Side-chain changes in a minibinder against a SpoIIAA-like protein

The binder covered a surface of the SpoIIAA-like target made of a helix and the loops beside it. The helix offered mostly nonpolar side chains, including proline, valine, isoleucine and phenylalanine, while the loops carried arginines and exposed backbone groups.

Target sequence: MKPITVDGGKGTVDISAEGVLLLVWNPETVLAADDVHAAISKINEVADGVEYPMLIDITHTRAVTRQAKSAFSTKCAASRIALLGSNPVNRVIANFAMARRTLPCPTRFFASRDEAMAWLLEARRPVA

Starting minibinder, 64 residues: MSPELRRYEEFMREVRRIRRETRGDRAEMYRRIARAAREYLDIDLSERDLRQLVRFVDAQFGNQ

A model of the two together, with the target as the first chain:
């Protein structure tokens, strides 16, 4: 599948050969709530009623606003969400937030793409 | 909640305690938080990371 641009042009959505939905944000992007909502809308469109494990790559973003972080709680077509970034303090903050909240699906932050993919693929049975 | 995610909650509770106990002594606060990060999470936090973490804690839970 070819990557599809999120409305507003700040990122792309794709589905990998392994069946993981990939949301990749462009370098130096500041993510606001509208950007996250646009991404969720595109994800739901691409998924077309199917749930996917999902990798959201924020490694190269400049910043994520507080309102954008809240927007990630919006329900979407994800069985699991892995947030990928290299900053260890963001890993601590994100995982603490996830431990305290009821999220629409299991969500974790990773610093390693391989670890994120392994965790996502253990959930590849979305219909039991 | 997974046991792994529970450790992050426990760590943040410890950070809040350290913040209260080291009032006004930033260097001691950072040393204790860095130690706790290694003990609870097996993570090394730089001084920049520690500043970001404390700012988050203050914004999230109110300042001391």

All structures and outcomes here were computed, so each shift in binding was a prediction and not a measurement. Each trial altered the running best and was compared with it. The first running best was the starting design, a three-helix protein that could not be placed reliably on the target. Residues belong to the binder unless marked as the target's.

1. L45->D put an acid in place of a loop leucine whose contacts were unknown. The change was predicted to be damaging and was dropped. The binder's placement remained uncertain, so no contact could explain the result.

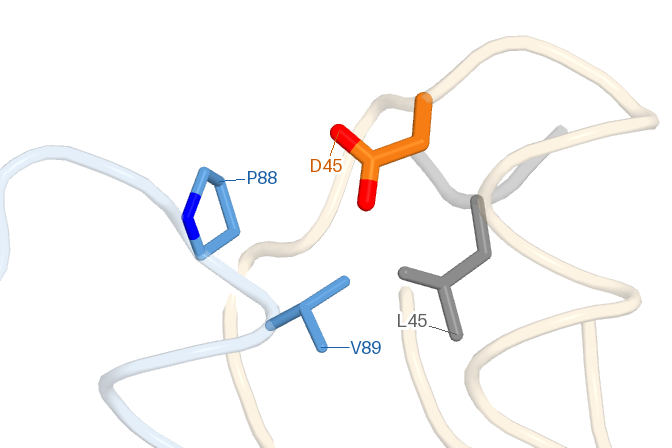
L45->D near target P88 and V89, with the old binder laid onto the new pose; close-ups show the old side chain gray, the new one orange and target residues blue. Each close-up shows one of several predicted models, with close polar atoms joined by dashes; some don't hold up in repeat predictions, and the text doesn't count them.

2. D49->V replaced an aspartate in helix 3, also without known partners. This was predicted to destabilize the complex, and D49 stayed. No dependable pose emerged, though valine's poor fit in helices may have played a part.

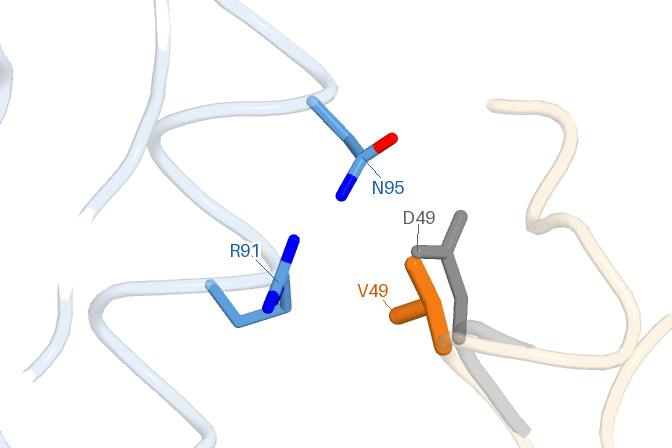
D49->V near target R91 and N95, with the old binder laid onto the new pose.

3. F11->W enlarged a ring in helix 1 whose contacts could not be assigned. Tryptophan was predicted to be damaging and was not kept. With the binding geometry still unresolved, the cause was unclear.

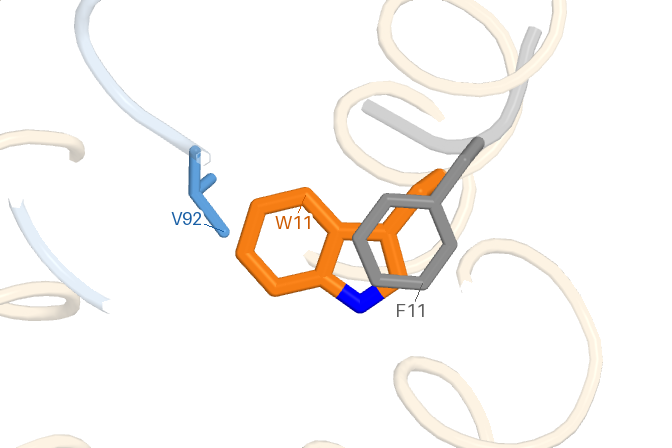
F11->W beside target V92.

4. R55->E reversed a charge in helix 3, where the arginine had no established contacts. The change was predicted to stabilize the complex greatly and gave a new running best. The binder now took a defined pose, although E55 touched nothing consistently. Removing a positive charge near target R62 may have relieved repulsion.

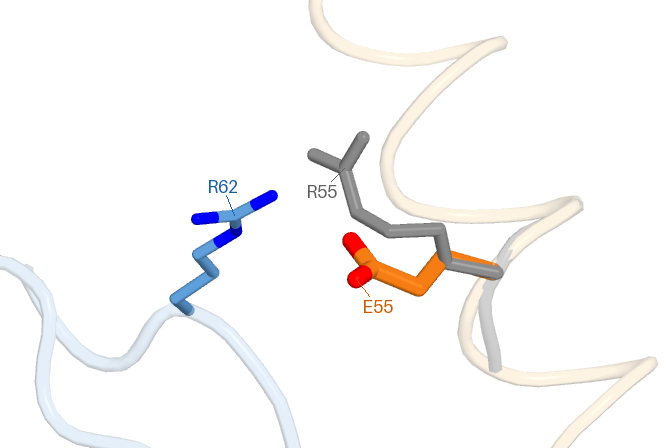
R55->E near target R62, with the old binder laid onto the new pose.

5. Y8->M replaced a helix 1 tyrosine that lay against target R91, V92 and N95. It was predicted to be severely damaging, so Y8 remained. The variant no longer had a reliable pose, suggesting that a flexible chain could not stand in for the broad ring.

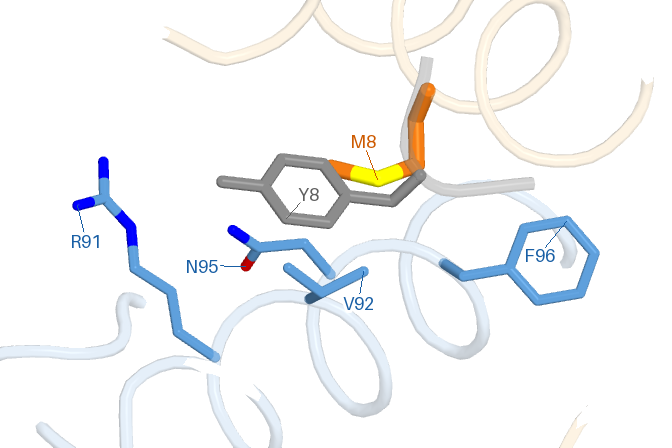
Y8->M with target R91, V92, N95 and F96.

6. I43->R altered a loop isoleucine that only grazed target P88, R91 and V92. Arginine was predicted to be advantageous and was carried forward. R43 rested on target P88, and Y40 gained a hydrogen bond to target N95. Y8 traded target R91 and V92 for F96 and A99, while M12 left target F96. The benefit may have come from this wider resettling as much as from the arginine's own contact.

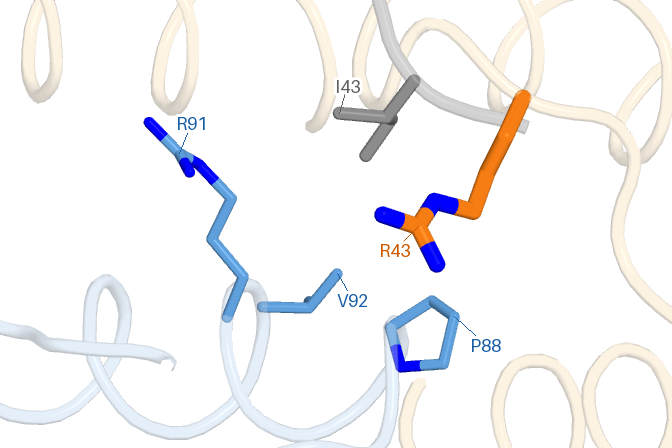
I43->R with target P88, R91 and V92.

7. E55->R restored the original arginine where the glutamate by now formed a salt bridge with target R62. The reversal was predicted to destabilize the complex, and E55 was retained. R55 still touched target R62, but brought two positive charges together, supporting an electrostatic explanation for both trials at this position.

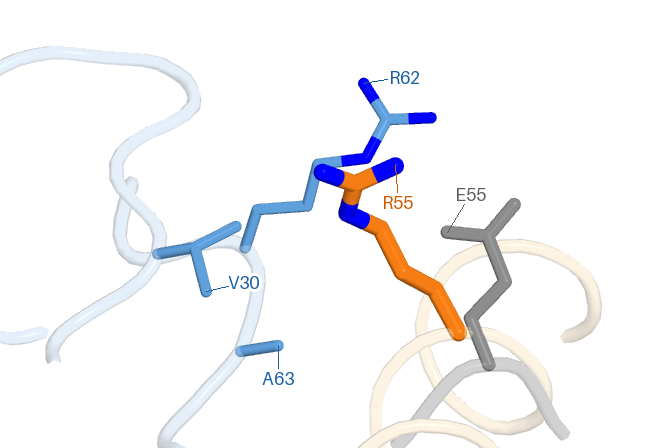
E55->R with target V30, R62 and A63.

8. F56->Y added a hydroxyl to a helix 3 ring seated on target V92, I93 and F96. The addition was predicted to be highly damaging and was rejected. Y56 kept those partners and also reached target A63, but Q60 lost its contact with target R66. A hydroxyl is costly to bury without a hydrogen-bond partner, and it probably suited this nonpolar patch poorly.

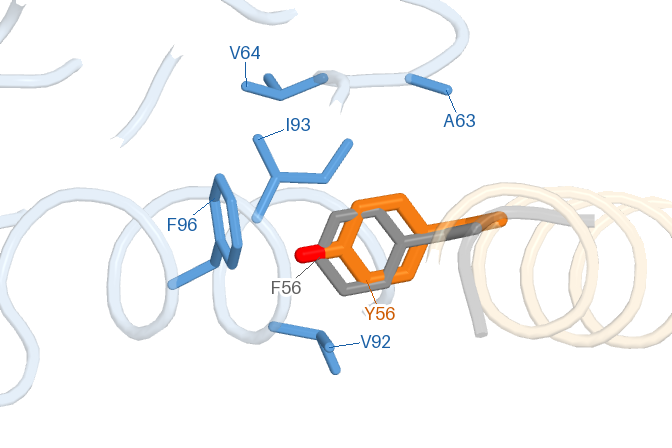
F56->Y among target A63, V64, V92, I93 and F96.

9. L53->M exchanged a helix 3 leucine that touched target V89 and V92. Methionine was predicted to be tolerated, with no clear gain, so the running best stood. M53 met the same valines, apparently an adequate nonpolar substitute. Contact with target V92 passed from F11 to Y8, and D49 lost its hydrogen bond to target N87.

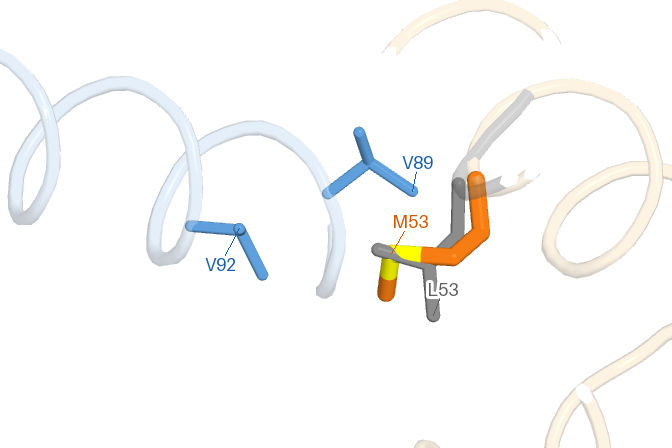
L53->M beside target V89 and V92.

10. D49->G removed the side chain that, in the running best, hydrogen-bonded to target N87. Predicted to be damaging, the change was discarded. G49 only brushed target V89, while Y8 picked up target V92 and L45 target V89. Since the previous trial had lost the same hydrogen bond harmlessly, a weakened helix was the likelier cause, which would also fit the valine result here.

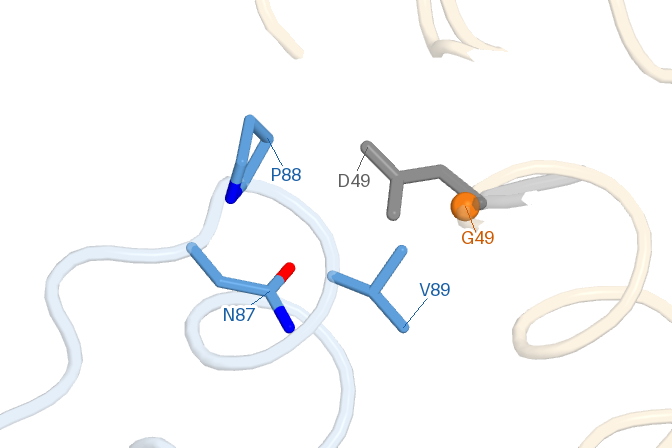
D49->G with target N87, P88 and V89.

11. L5->E/R16->A/L53->M combined three changes. In helix 1, L5 had touched target N95, M98 and A99, and R16 had no lasting partner; L53 had rested on target V89 and V92. The set was predicted to stabilize the complex and became the running best. E5 kept target A99 and hydrogen-bonded to the backbone of target R100, A16 made no regular contact, and M53 touched only target V89. F11 lost target V92, and D49 its bond to target N87. Glutamate plausibly suited the arginine-bearing loop, but no single change could be credited.

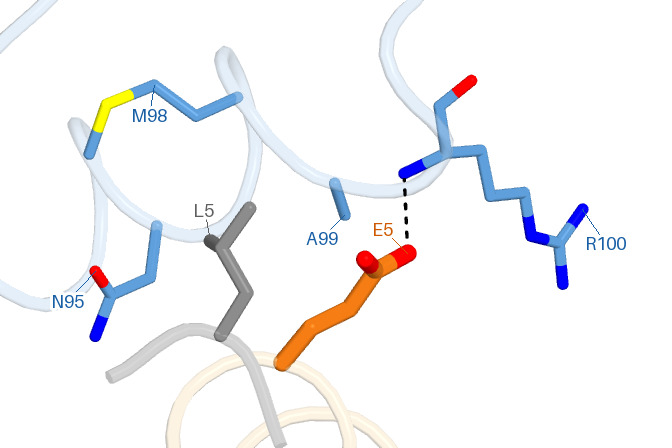
L5->E with target N95, M98, A99 and R100.

12. Q60->E placed an acid where a helix 3 glutamine hydrogen-bonded to the backbone of target V64 and leaned on target R66 and F96. It was predicted to destabilize the complex strongly and was not adopted. E60 kept only target F96; elsewhere, E5 lost target A99 and L41 gained target P88. Glutamate lacks the amide's hydrogen-bond donor, which the target backbone probably required.

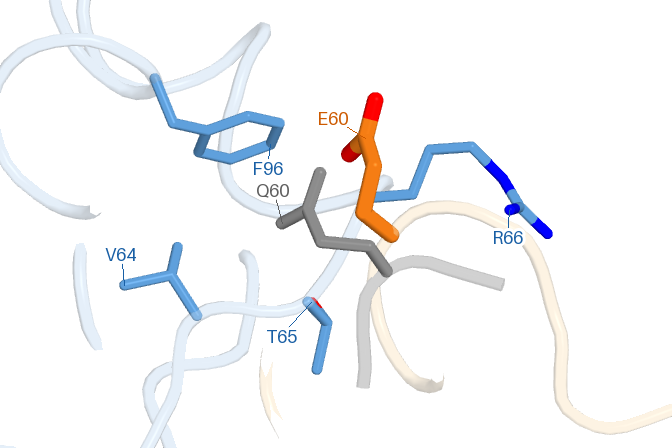
Q60->E with target V64, T65, R66 and F96.

13. Q60->W put a large ring at that same junction of target V64, R66 and F96. This was predicted to be very damaging, leaving Q60 in place. W60 lay against target T65, R66 and F96 without the backbone bond, and Y8 lost target A99. Both replacements thus suggested that a well-placed amide mattered more than charge or bulk.

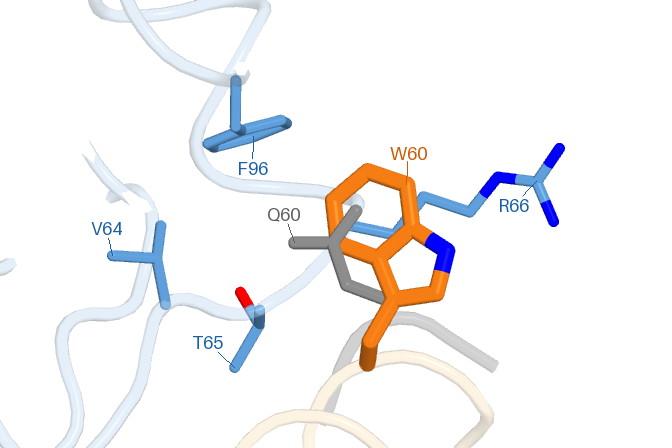
Q60->W with target V64, T65, R66 and F96.

14. L45->F enlarged the loop leucine, which now sat on target P88. Phenylalanine was predicted to destabilize the complex severely and was set aside. F45 touched the same proline, so the contacts did not explain the loss. Together with the earlier aspartate, it hinted that both size and nonpolar character mattered here.

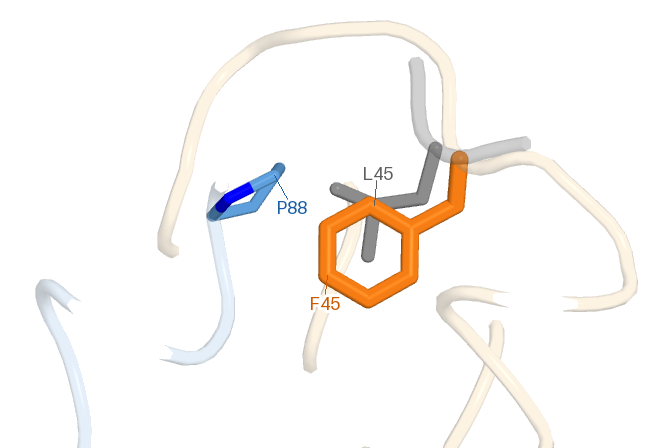
L45->F beside target P88.

15. Y8->F/L45->V/Q52->R altered three interface positions. Y8 had covered target N95, F96 and A99, and L45 target P88. Q52, in helix 3, had touched target R62 and V89 and hydrogen-bonded to target N87 and the backbone of target T61 and R62. The combination was predicted to be highly damaging and was dropped. No trustworthy pose remained. Arginine may have broken the glutamine's bonds and repelled target R62, but its effect could not be separated from the others.

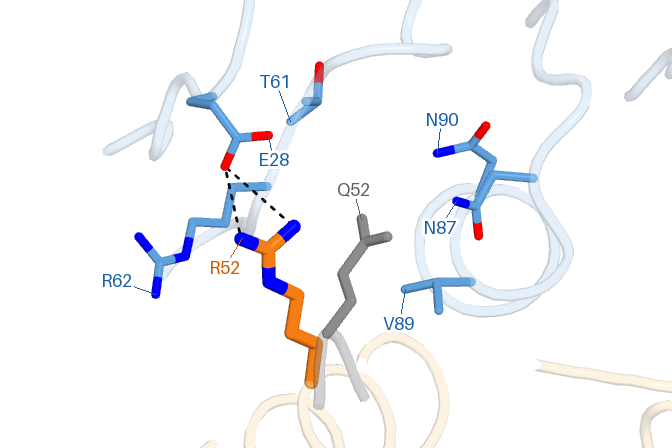
Q52->R with target T61, R62, N87 and V89.

16. Y8->E/F56->I/F61->Y replaced three aromatic residues. Y8 had lain on target N95, F96 and A99, and F56 on target A63, V64, V92, I93 and F96, while F61 had skimmed target R66. Together the changes were predicted to destabilize the complex greatly, and none was kept. The binder's position became uncertain, perhaps because two interface rings had gone at once, although no change was isolated.

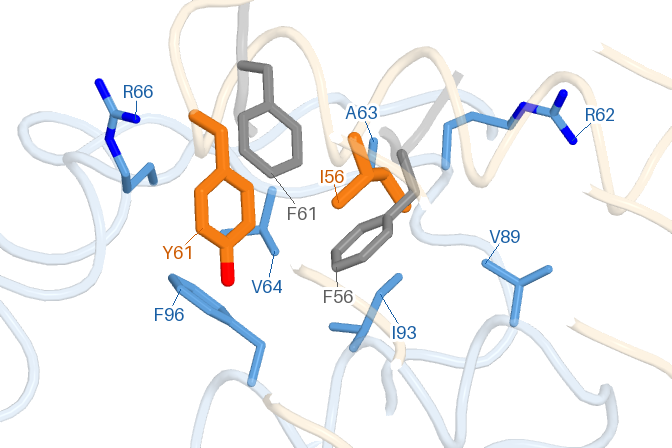
F56->I/F61->Y near target A63, V64, R66, I93 and F96, with the variant laid onto the earlier design's pose.

17. N63->P changed a residue in the C-terminal tail that had no persistent contact with the target. Proline was predicted to be advantageous and entered the running best. P63 had no regular partner either, so the contacts offered no explanation; it may have stiffened the tail.

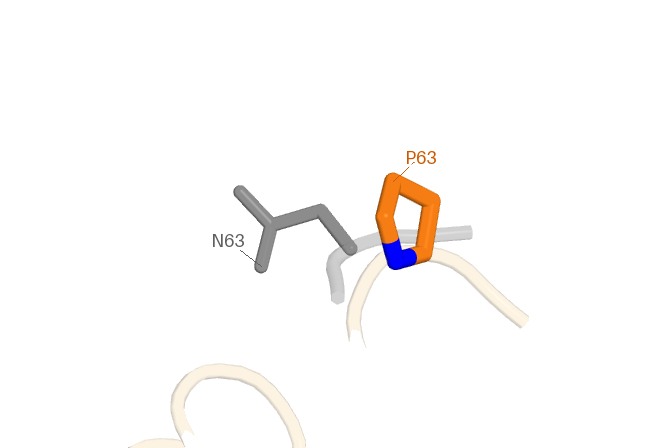
N63->P, with no target residue close enough to be drawn.

18. Y8->N shortened the side chain spanning target V92, N95, F96 and A99. The change was predicted to be severely damaging, and tyrosine stayed. N8 reached only target N95, E5 lost target A99 and R100, and Q60 lost target R66. A new salt bridge from E4 to target R91 did not compensate, nor did contacts of F11 with target V92 and L41 with target P88. As with methionine, losing the ring probably unsettled the surrounding interface.

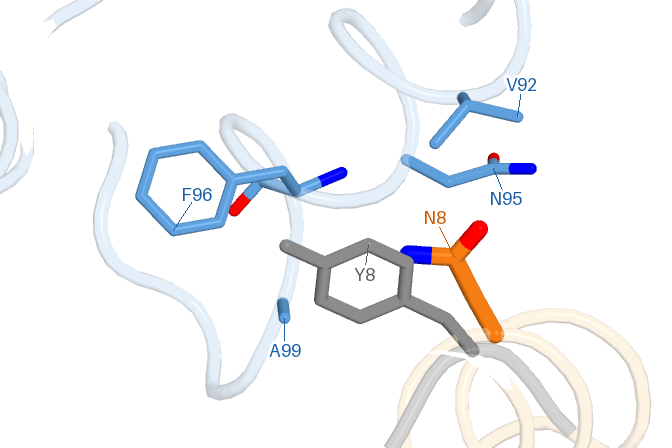
Y8->N with target V92, N95, F96 and A99.

The best design overall came from trial 17. It carried L5->E/R16->A/I43->R/L53->M/R55->E/N63->P, which together were predicted to stabilize the complex greatly relative to the start.

Final sequence: MSPEERRYEEFMREVARIRRETRGDRAEMYRRIARAAREYLDRDLSERDLRQMVEFVDAQFGPQ

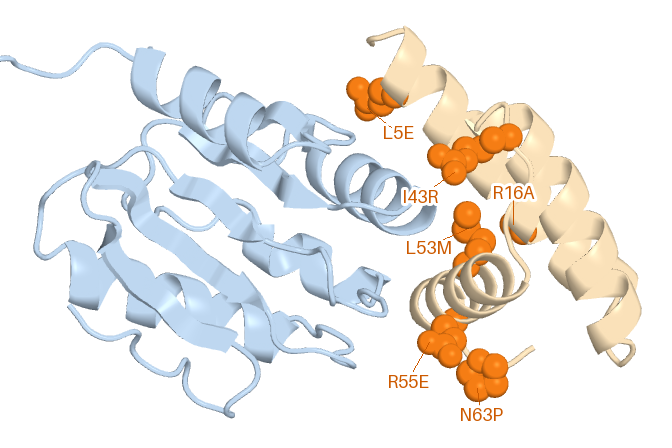
The whole final complex, with the target pale blue, the binder pale orange and the side chains that differ from the start as orange spheres.

Against this target, the predictions favored two aromatic anchors on the nonpolar helix: Y8 across target V92, N95, F96 and A99, and F56 against target A63, V92, I93 and F96. Beside them, they favored leucine at 45 and arginine at 43 on target P88, and accepted leucine or methionine at 53 on target V89.

Along the target's loops, the predictions favored glutamine at 60, bonded to the backbone of target V64, and glutamate at 55, facing target R62. Q52 also bonded to the target backbone, and E5 and E9 engaged target R100, although none of these three was tested alone. The changes to avoid, by these predictions, were removing the ring at 8, adding a hydroxyl at 56, replacing the amide at 60, and placing an acid or a ring at 45, a poor helix former at 49 or a positive charge beside target R62.